# Side-chain swaps in a nanobody against a cyclophilin-like protein

The target is a cyclophilin-like domain-containing protein from Bacillota.

Target sequence: MKKMCLGLCLLMIISGCQKQSQNDLSDTYQEDYSHETTNKQNKGDNDMQQLTLTIHHQDFSVTLEDNATVTEFMKYLPMTITMDELHGNEKYYYMNQKLPTNAQSVDFIEAGDLMLFGDNCLVLFYKSFQTSYTYTRLGHVDDVNGFIKQIDSNSLQVNIYQ

Starting nanobody, numbered sequentially along the chain: QVQLVESGGGLVQAGGSLRLSCAASGSIFSGGIWGWYRQAPGKQRELVAAIFSNGGTIYADSVKGRFTISRDNAKNTVYLQMNSLKPGDTAVYYCNLLERYGSGRVKYWGQGTQVTVSS

In silico complex, binder last:
Amino acid sequence: MKKMCLGLCLLMIISGCQKQSQNDLSDTYQEDYSHETTNKQNKGDNDMQQLTLTIHHQDFSVTLEDNATVTEFMKYLPMTITMDELHGNEKYYYMNQKLPTNAQSVDFIEAGDLMLFGDNCLVLFYKSFQTSYTYTRLGHVDDVNGFIKQIDSNSLQVNIYQ
Amino acid sequence: QVQLVESGGGLVQAGGSLRLSCAASGSIFSGGIWGWYRQAPGKQRELVAAIFSNGGTIYADSVKGRFTISRDNAKNTVYLQMNSLKPGDTAVYYCNLLERYGSGRVKYWGQGTQVTVSS
């Protein structure tokens, strides 16, 4: 469970970025994630950093988290990567670099979430579901509906830049 | 300040139905995730059902086919229709709202409503 890559924790899920096919919002997961006192006040919306994902010649803006992980991640942009399919829920990519982490329980993944699993596995989710895994949040795609339309079961080439 | 208020709990015979409601006071965004959780004495709190802003739903296996979650964004309200109730459904039911504010996240919890299913 710890130090593992992406994946669901139920059946034969090994590390996260292993190939385990899952795709359904109808699945139910029981998890014991605690209640978090998160930010109660919004940060200023004009202070949010953004990056752009280009997928199939379409651009999607991502609103980024304000944390040390994002700060370090941005130093490696621009990048062009091929993300592999996992579970019918997400695309993943192992970076050669390690990033600072602050992995926390998230309770739910939402389509459009951009996350770090472990210290080097970049994950772009296109389905919404409950999870018991911990992630460091990186950001969220602003136009989720348009983004989802670009996703199929194949590996995904993504250009990432600011 | 947002507060969540549950209603609709009570005592019901096995096989009966109840409809829980949870309304948010104050301003909320329509993009949040609503959830119903329950906790029986001596057990951990468990997710019963959740509904995402896009209308997608998830259910605990123990309630699939019997319970239905729905949301009414105009009323800032989530519902849980509970049919074919069993004594094992006896618990305090909590409504939960997970909202995003820019990069921030806020969880709101209701105080809970008791559901008791007698045999």

Every structure and binding effect here, however plausible, is computed rather than measured.

## Step 1: Phe52Tyr

Does the binder bind the target better with Phe52Tyr?

Prediction: no, far worse. In the starting design, Phe52 in CDR2 rests against the target's Phe108, Ser128 and Phe129. With tyrosine, no reliable binding arrangement emerges. The only addition is a hydroxyl, so this spot may lack room for it or a partner to satisfy it. Phe52 stays.

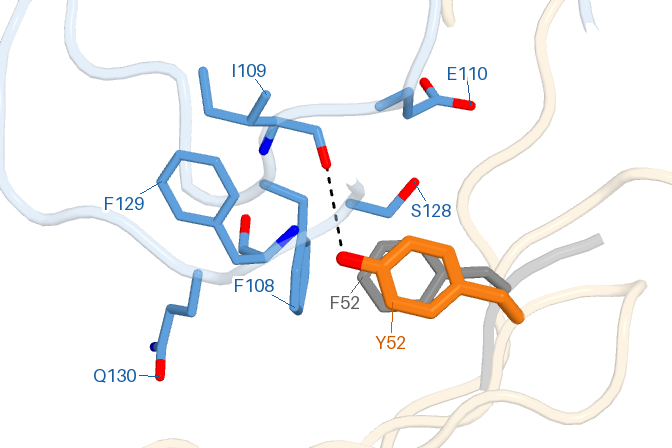
Phe52Tyr near the target's Phe108, Ser128 and Phe129, with the old side chain gray, the new one orange and target residues blue. Only one of the repeated predictions is pictured each time, with dashes for its possible hydrogen bonds; the text follows the consensus of the predictions, so the two can differ.

## Step 2: Tyr101Asp and Gly104Asn

Before I put Tyr101Asp and Gly104Asn on the order sheet, tell me: do they hurt binding?

Prediction: no, they are essentially neutral. Both lie in CDR3. Tyr101 leans on the target's Asn42, while Asp101 finds no lasting partner. Asn104 grazes the target's Glu36, where glycine held nothing. The binder shifts, and its Ser103 leaves the target's Glu65. The lost contacts seem dispensable, but the pair is not kept.

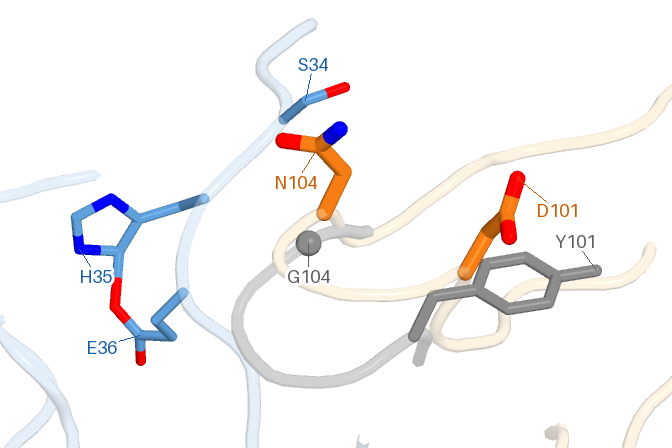
Tyr101Asp and Gly104Asn near the target's Ser34, His35 and Glu36, with the old binder laid onto the new pose.

## Step 3: Ile33His

So if I introduce Ile33His, does binding go down?

Prediction: yes, it drops sharply. Ile33 in CDR1 lies against the target's Phe108 and Glu110, and the histidine variant cannot be placed with confidence. A rigid, polar ring may fit poorly between these aromatic and acidic neighbors. The starting design remains the running best.

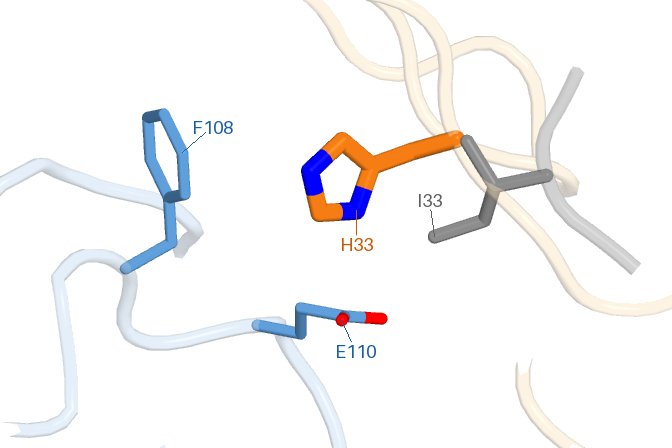
Ile33His beside the target's Phe108 and Glu110.

## Step 4: Tyr59Arg

Will Tyr59Arg let the binder engage the target more strongly?

Prediction: no, about as strongly. Neither side chain at this CDR2 position keeps hold of the target, so the new charge apparently has little to act on. The binder moves somewhat, again parting its Ser103 from the target's Glu65. Tyr59 stays.

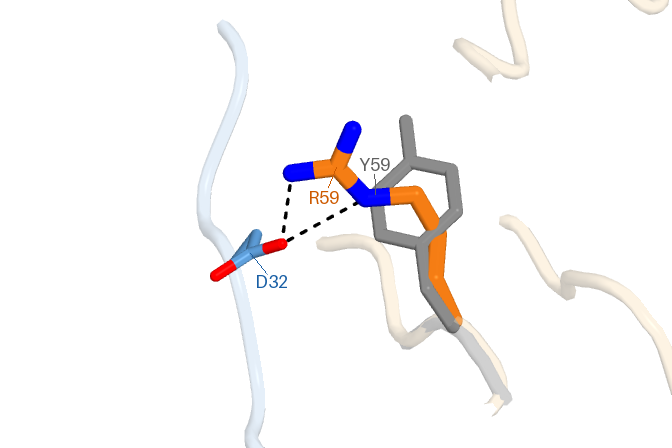
Tyr59Arg with the target's Asp32, the old binder laid onto the new pose.

## Step 5: Ile58Leu

Does the binder bind the target better with Ile58Leu?

Prediction: no, about the same. Ile58 in CDR2 contacts the target's Phe108 and Gln130. In a shifted pose, leucine keeps Phe108 and trades Gln130 for Phe129. Either hydrophobic isomer seems able to cover the aromatic ring, and the running best is unchanged.

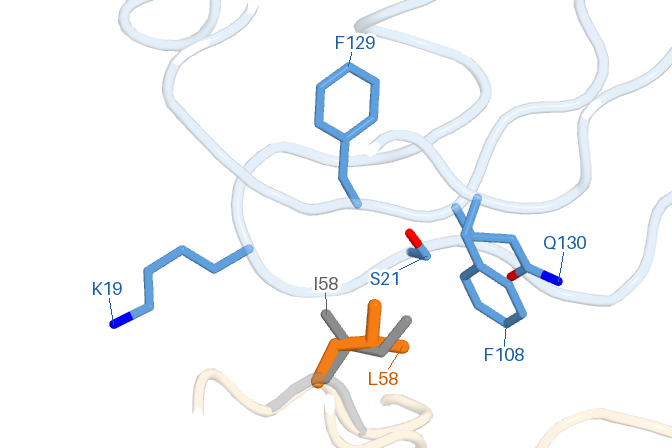
Ile58Leu near the target's Phe108, Phe129 and Gln130, with the old binder laid onto the new pose.

## Step 6: Phe52Glu

Before I order Phe52Glu, tell me: does it hurt binding?

Prediction: yes, binding suffers badly. The ring that meets the target's Phe108, Ser128 and Phe129 is gone, and no trustworthy pose remains. Burying a carboxylate against aromatic residues is generally costly. Taken with the tyrosine result, this suggests a need for a nonpolar side chain of the proper shape. The swap is discarded.

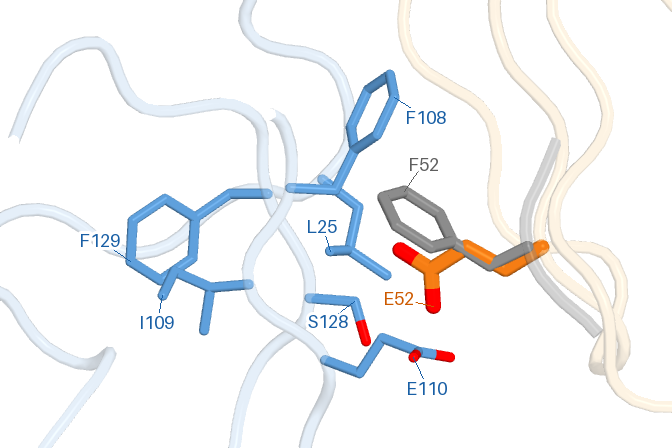
Phe52Glu near the target's Phe108, Glu110, Ser128 and Phe129, with the variant laid onto the earlier design's pose.

## Step 7: Gly104Thr and Val106Ala

So if I introduce Gly104Thr and Val106Ala, does binding go down?

Prediction: no, it goes up. In CDR3, position 104 has no lasting target contact before or after, and alanine gives up Val106's light touch on the target's Asn39. The binder adopts a different pose. These residues' contacts do not explain the gain; a change in the loop's preferred shape might. Both swaps enter the running best, and neither can be credited alone.

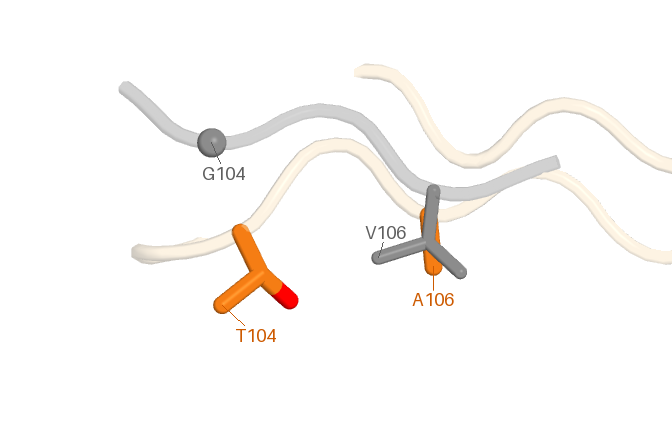
Gly104Thr and Val106Ala, with the old binder laid onto the new pose and no target residue close enough to draw.

## Step 8: Ile58Ser and Tyr59Trp

Will Ile58Ser and Tyr59Trp let the binder engage the target more strongly?

Prediction: no, less strongly. Ile58 covers the target's Phe108, whereas serine only brushes Gln130. Trp59, like the tyrosine, has no stable partner. As the binder shifts, its Ser103 regains the target's Glu65, but the target's Glu110 loses both its packing with the binder's Phe52 and its hydrogen bond to the binder's Ser53 backbone. Lost hydrophobic contact is a plausible cause, though the swaps are not separated. Neither is kept.

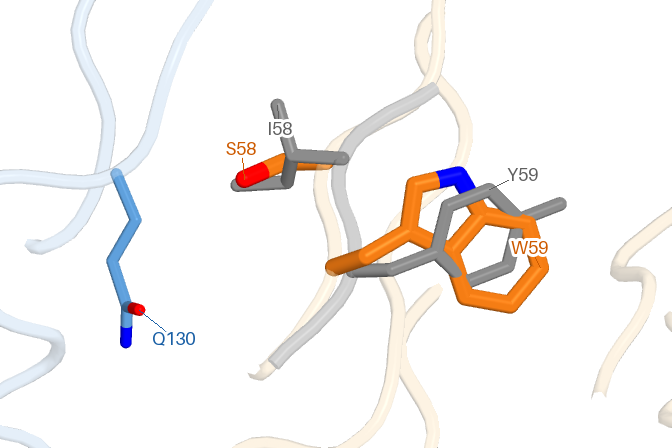
Ile58Ser and Tyr59Trp near the target's Gln130, with the old binder laid onto the new pose.

## Step 9: Ile58Asn and Tyr59His

Does the binder bind the target better with Ile58Asn and Tyr59His?

Prediction: no, worse. The pose changes, and Asn58 gives up the target's Phe108 for a glancing contact with Gln130. Position 59 still holds nothing. Leucine is tolerated at 58 and both pairs with a polar residue there fall behind, which suggests that the position needs hydrophobic bulk. Ile58 and Tyr59 stay.

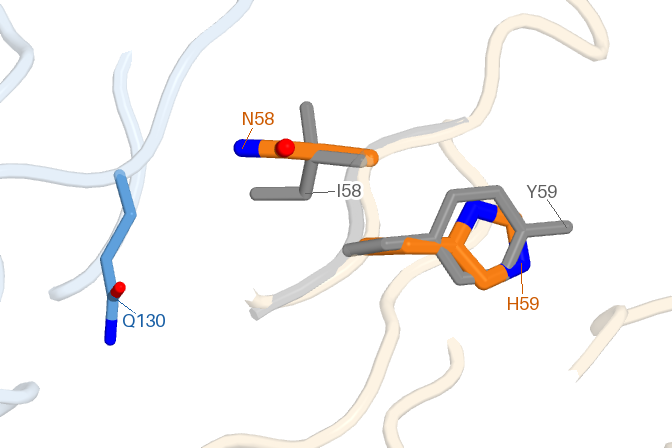
Ile58Asn and Tyr59His near the target's Gln130, with the old binder laid onto the new pose.

## Step 10: Ile33Thr and Gly55Lys

Before Ile33Thr and Gly55Lys go on the order sheet, do they hurt binding?

Prediction: yes, binding suffers. Thr33 still meets the target's Phe108 and replaces isoleucine's packing against Glu110 with a hydrogen bond. Position 55 in CDR2 makes no lasting contact either way. The binder shifts, and its Ser53 backbone loses its hydrogen bond to that same glutamate. One bond may simply replace another, while the smaller side chain or the loss of a flexible glycine carries a cost. The pair is dropped.

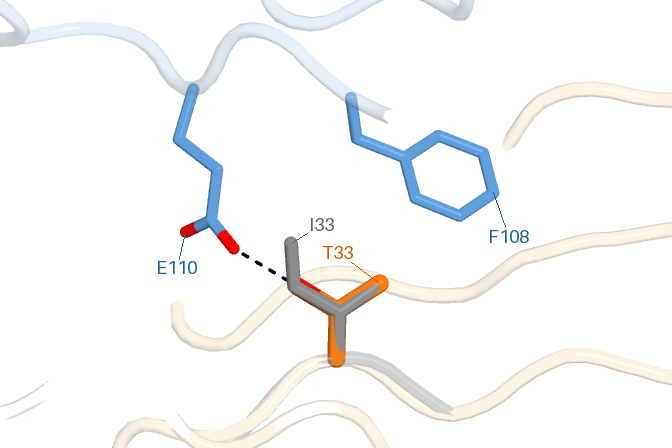
Ile33Thr beside the target's Phe108 and Glu110, with the old binder laid onto the new pose.

## Step 11: Asn54Thr and Gly56Glu

So if I introduce Asn54Thr and Gly56Glu, does binding go down?

Prediction: no, it rises. Both are in CDR2, and the binder takes a different pose. Thr54 skims the target's Ala111, Ser128 and Val144, just as asparagine does. Where Gly56 has no stable contact, glutamate settles against the target's Ser128 and hydrogen-bonds to its side chain and backbone. A carboxylate suits such donors, making Glu56 the likelier contributor, although it is not tested alone. Both swaps join the running best.

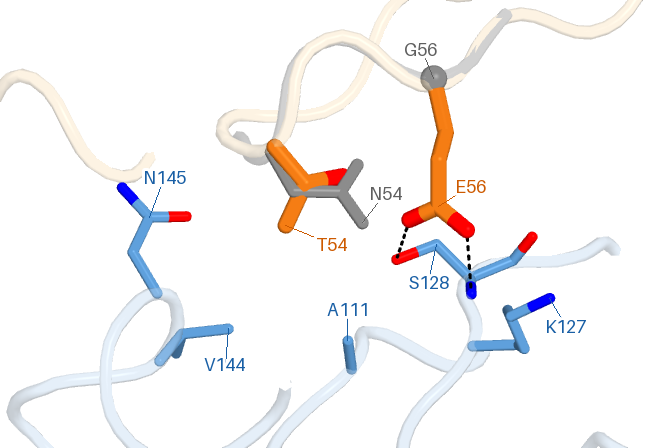
Asn54Thr and Gly56Glu near the target's Ala111, Lys127, Ser128 and Val144, with the old binder laid onto the new pose.

## Step 12: Ile33Arg

Will Ile33Arg let the binder engage the target more strongly?

Prediction: yes, more strongly. Arginine preserves isoleucine's packing with the target's Phe108 and Glu110 and adds a salt bridge to Glu110. Its long, flexible stem can probably serve the ring while its charged tip serves the acid, a combination that histidine and threonine offer less readily. With the accompanying shift, the binder's Glu56 reaches the target's Lys127, while the binder's Phe52 and Leu98 leave the target's Phe129 and Phe108, respectively. Arg33 is carried forward.

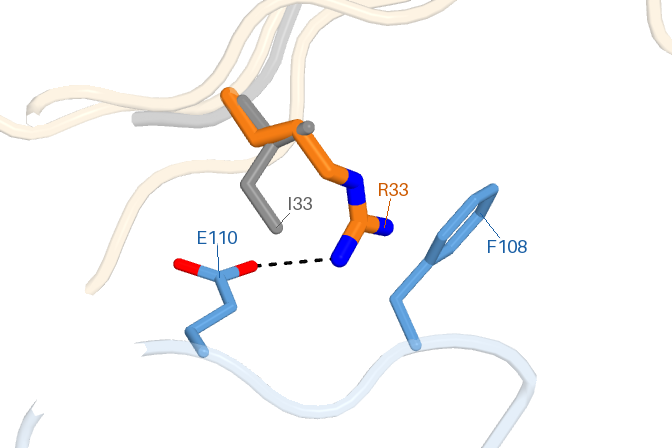
Ile33Arg beside the target's Phe108 and Glu110, with the old binder laid onto the new pose.

## Step 13: Leu98Lys and Ala106Ser

Does the binder bind the target better with Leu98Lys and Ala106Ser?

Prediction: no, worse. Leu98 in CDR3 only grazes the target's Glu110. In a shifted pose, lysine instead lies against the target's Glu31 and forms a salt bridge with it. Position 106 remains without a partner. These contacts do not explain the decline, but they show that a new salt bridge is no guarantee of a predicted gain. Neither swap is kept.

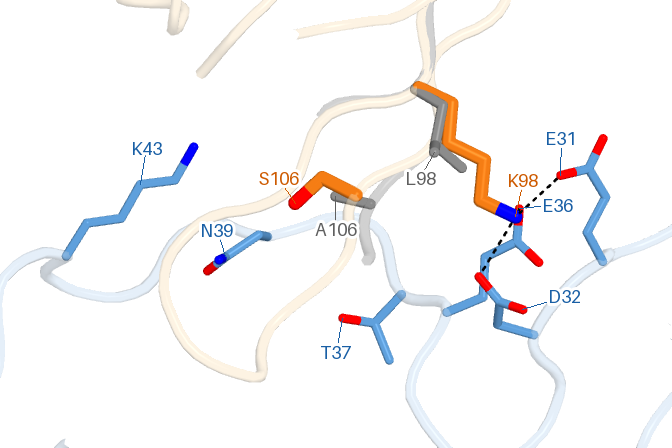
Leu98Lys and Ala106Ser near the target's Glu31, Asp32 and Glu36, with the old binder laid onto the new pose.

## Step 14: Gly102Glu and Ala106Thr

Before I order Gly102Glu and Ala106Thr, tell me: do they hurt binding?

Prediction: no, they make little difference. Gly102 in CDR3 lightly touches the target's Met48 and Thr63, and glutamate retains only the touch on Thr63. Thr106, like alanine, holds nothing. The pose shifts and the binder's Arg105 loses its salt bridge to the target's Glu65, so that bridge may be expendable. The running best stands.

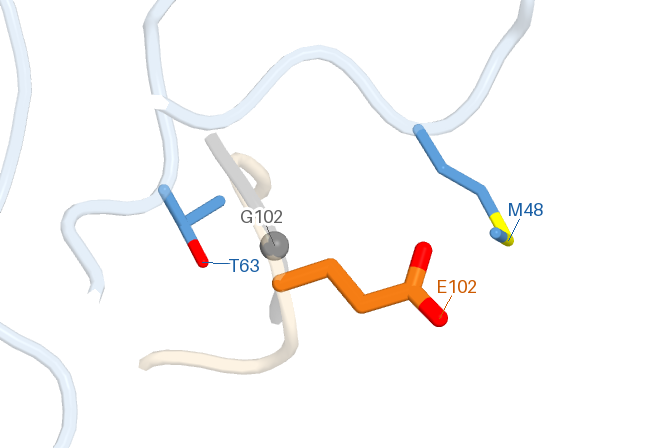
Gly102Glu near the target's Met48 and Thr63.

## Step 15: Phe52Leu and Gly102Arg

So if I introduce Phe52Leu and Gly102Arg, does binding go down?

Prediction: yes, it drops steeply. In the running best, Phe52 fits against the target's Phe108, Glu110 and Ser128, while Gly102 skims Met48 and Thr63. The variant yields no dependable pose. Leucine is nonpolar but lacks the flat ring, and the earlier results at 52 make it the main suspect, though Arg102 could contribute. Both are discarded.

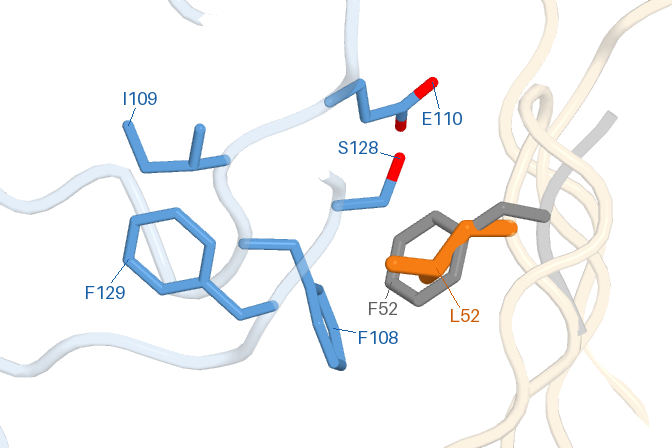
Phe52Leu near the target's Phe108, Glu110 and Ser128, with the variant laid onto the earlier design's pose.

## Step 16: Thr54Ile and Glu99Thr

Will Thr54Ile and Glu99Thr let the binder engage the target more strongly?

Prediction: no, less strongly. Thr54 lightly touches the target's Ala111, Ser128, Val144, Asn145 and Ile148, whereas isoleucine presses on Val144 alone, and the binder shifts. Position 99 in CDR3 has no lasting target contact in either form. The larger Ile54 may nudge CDR2 out of place, or Glu99 may support its own loop. The pair is not kept.

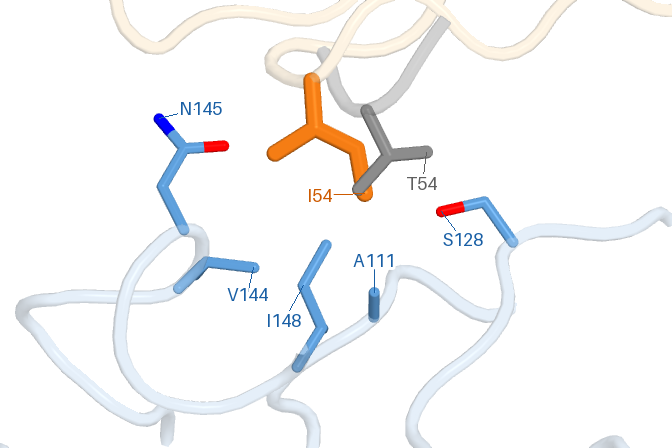
Thr54Ile near the target's Ala111, Ser128, Val144, Asn145 and Ile148.

## The best design

The overall best comes from step 12 and carries Ile33Arg, Asn54Thr, Gly56Glu, Gly104Thr and Val106Ala. It is predicted to bind far better than the starting nanobody, with a confidently modelled interface.

Final sequence: QVQLVESGGGLVQAGGSLRLSCAASGSIFSGGRWGWYRQAPGKQRELVAAIFSTGETIYADSVKGRFTISRDNAKNTVYLQMNSLKPGDTAVYYCNLLERYGSTRAKYWGQGTQVTVSS

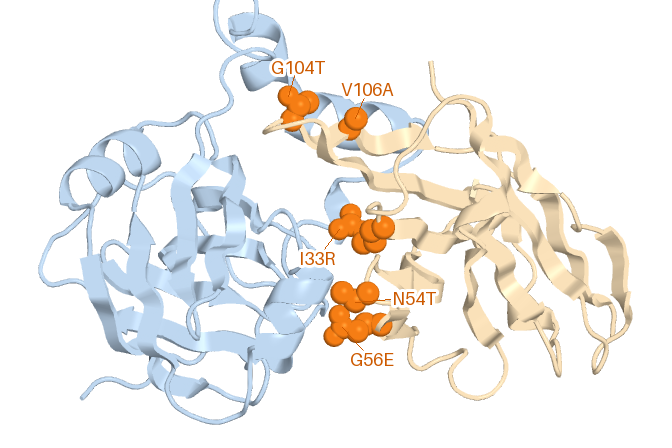
The final complex, with the target pale blue, the binder pale orange and side chains that differ from the start as orange spheres.

## What this target wants

The predictions favor a hydrophobic cluster around the target's Phe108, formed by the binder's Leu47, Ala50, Phe52, Ile58 and the stem of Arg33. Position 52 does best as phenylalanine, and 58 as isoleucine or leucine.

Around that cluster, they favor matched polar partners: the binder's Arg33 for the target's Glu110, and the binder's Glu56, alongside a small Thr54, for the target's Ser128. In CDR3, Arg100 pairs with the target's Glu110 and Asp113, and Arg105 with Glu65, although both sit near the like charge of the target's Arg137. The framework's Arg45 and Trp109 meet the target's Leu25. The binder's Thr104 and Ala106 are favored together, for reasons their contacts leave unclear.

The predictions argue against replacing the binder's Phe52, putting histidine at 33 or making 58 small and polar. Above all, they favor adding polar contacts that preserve the packing around the target's Phe108.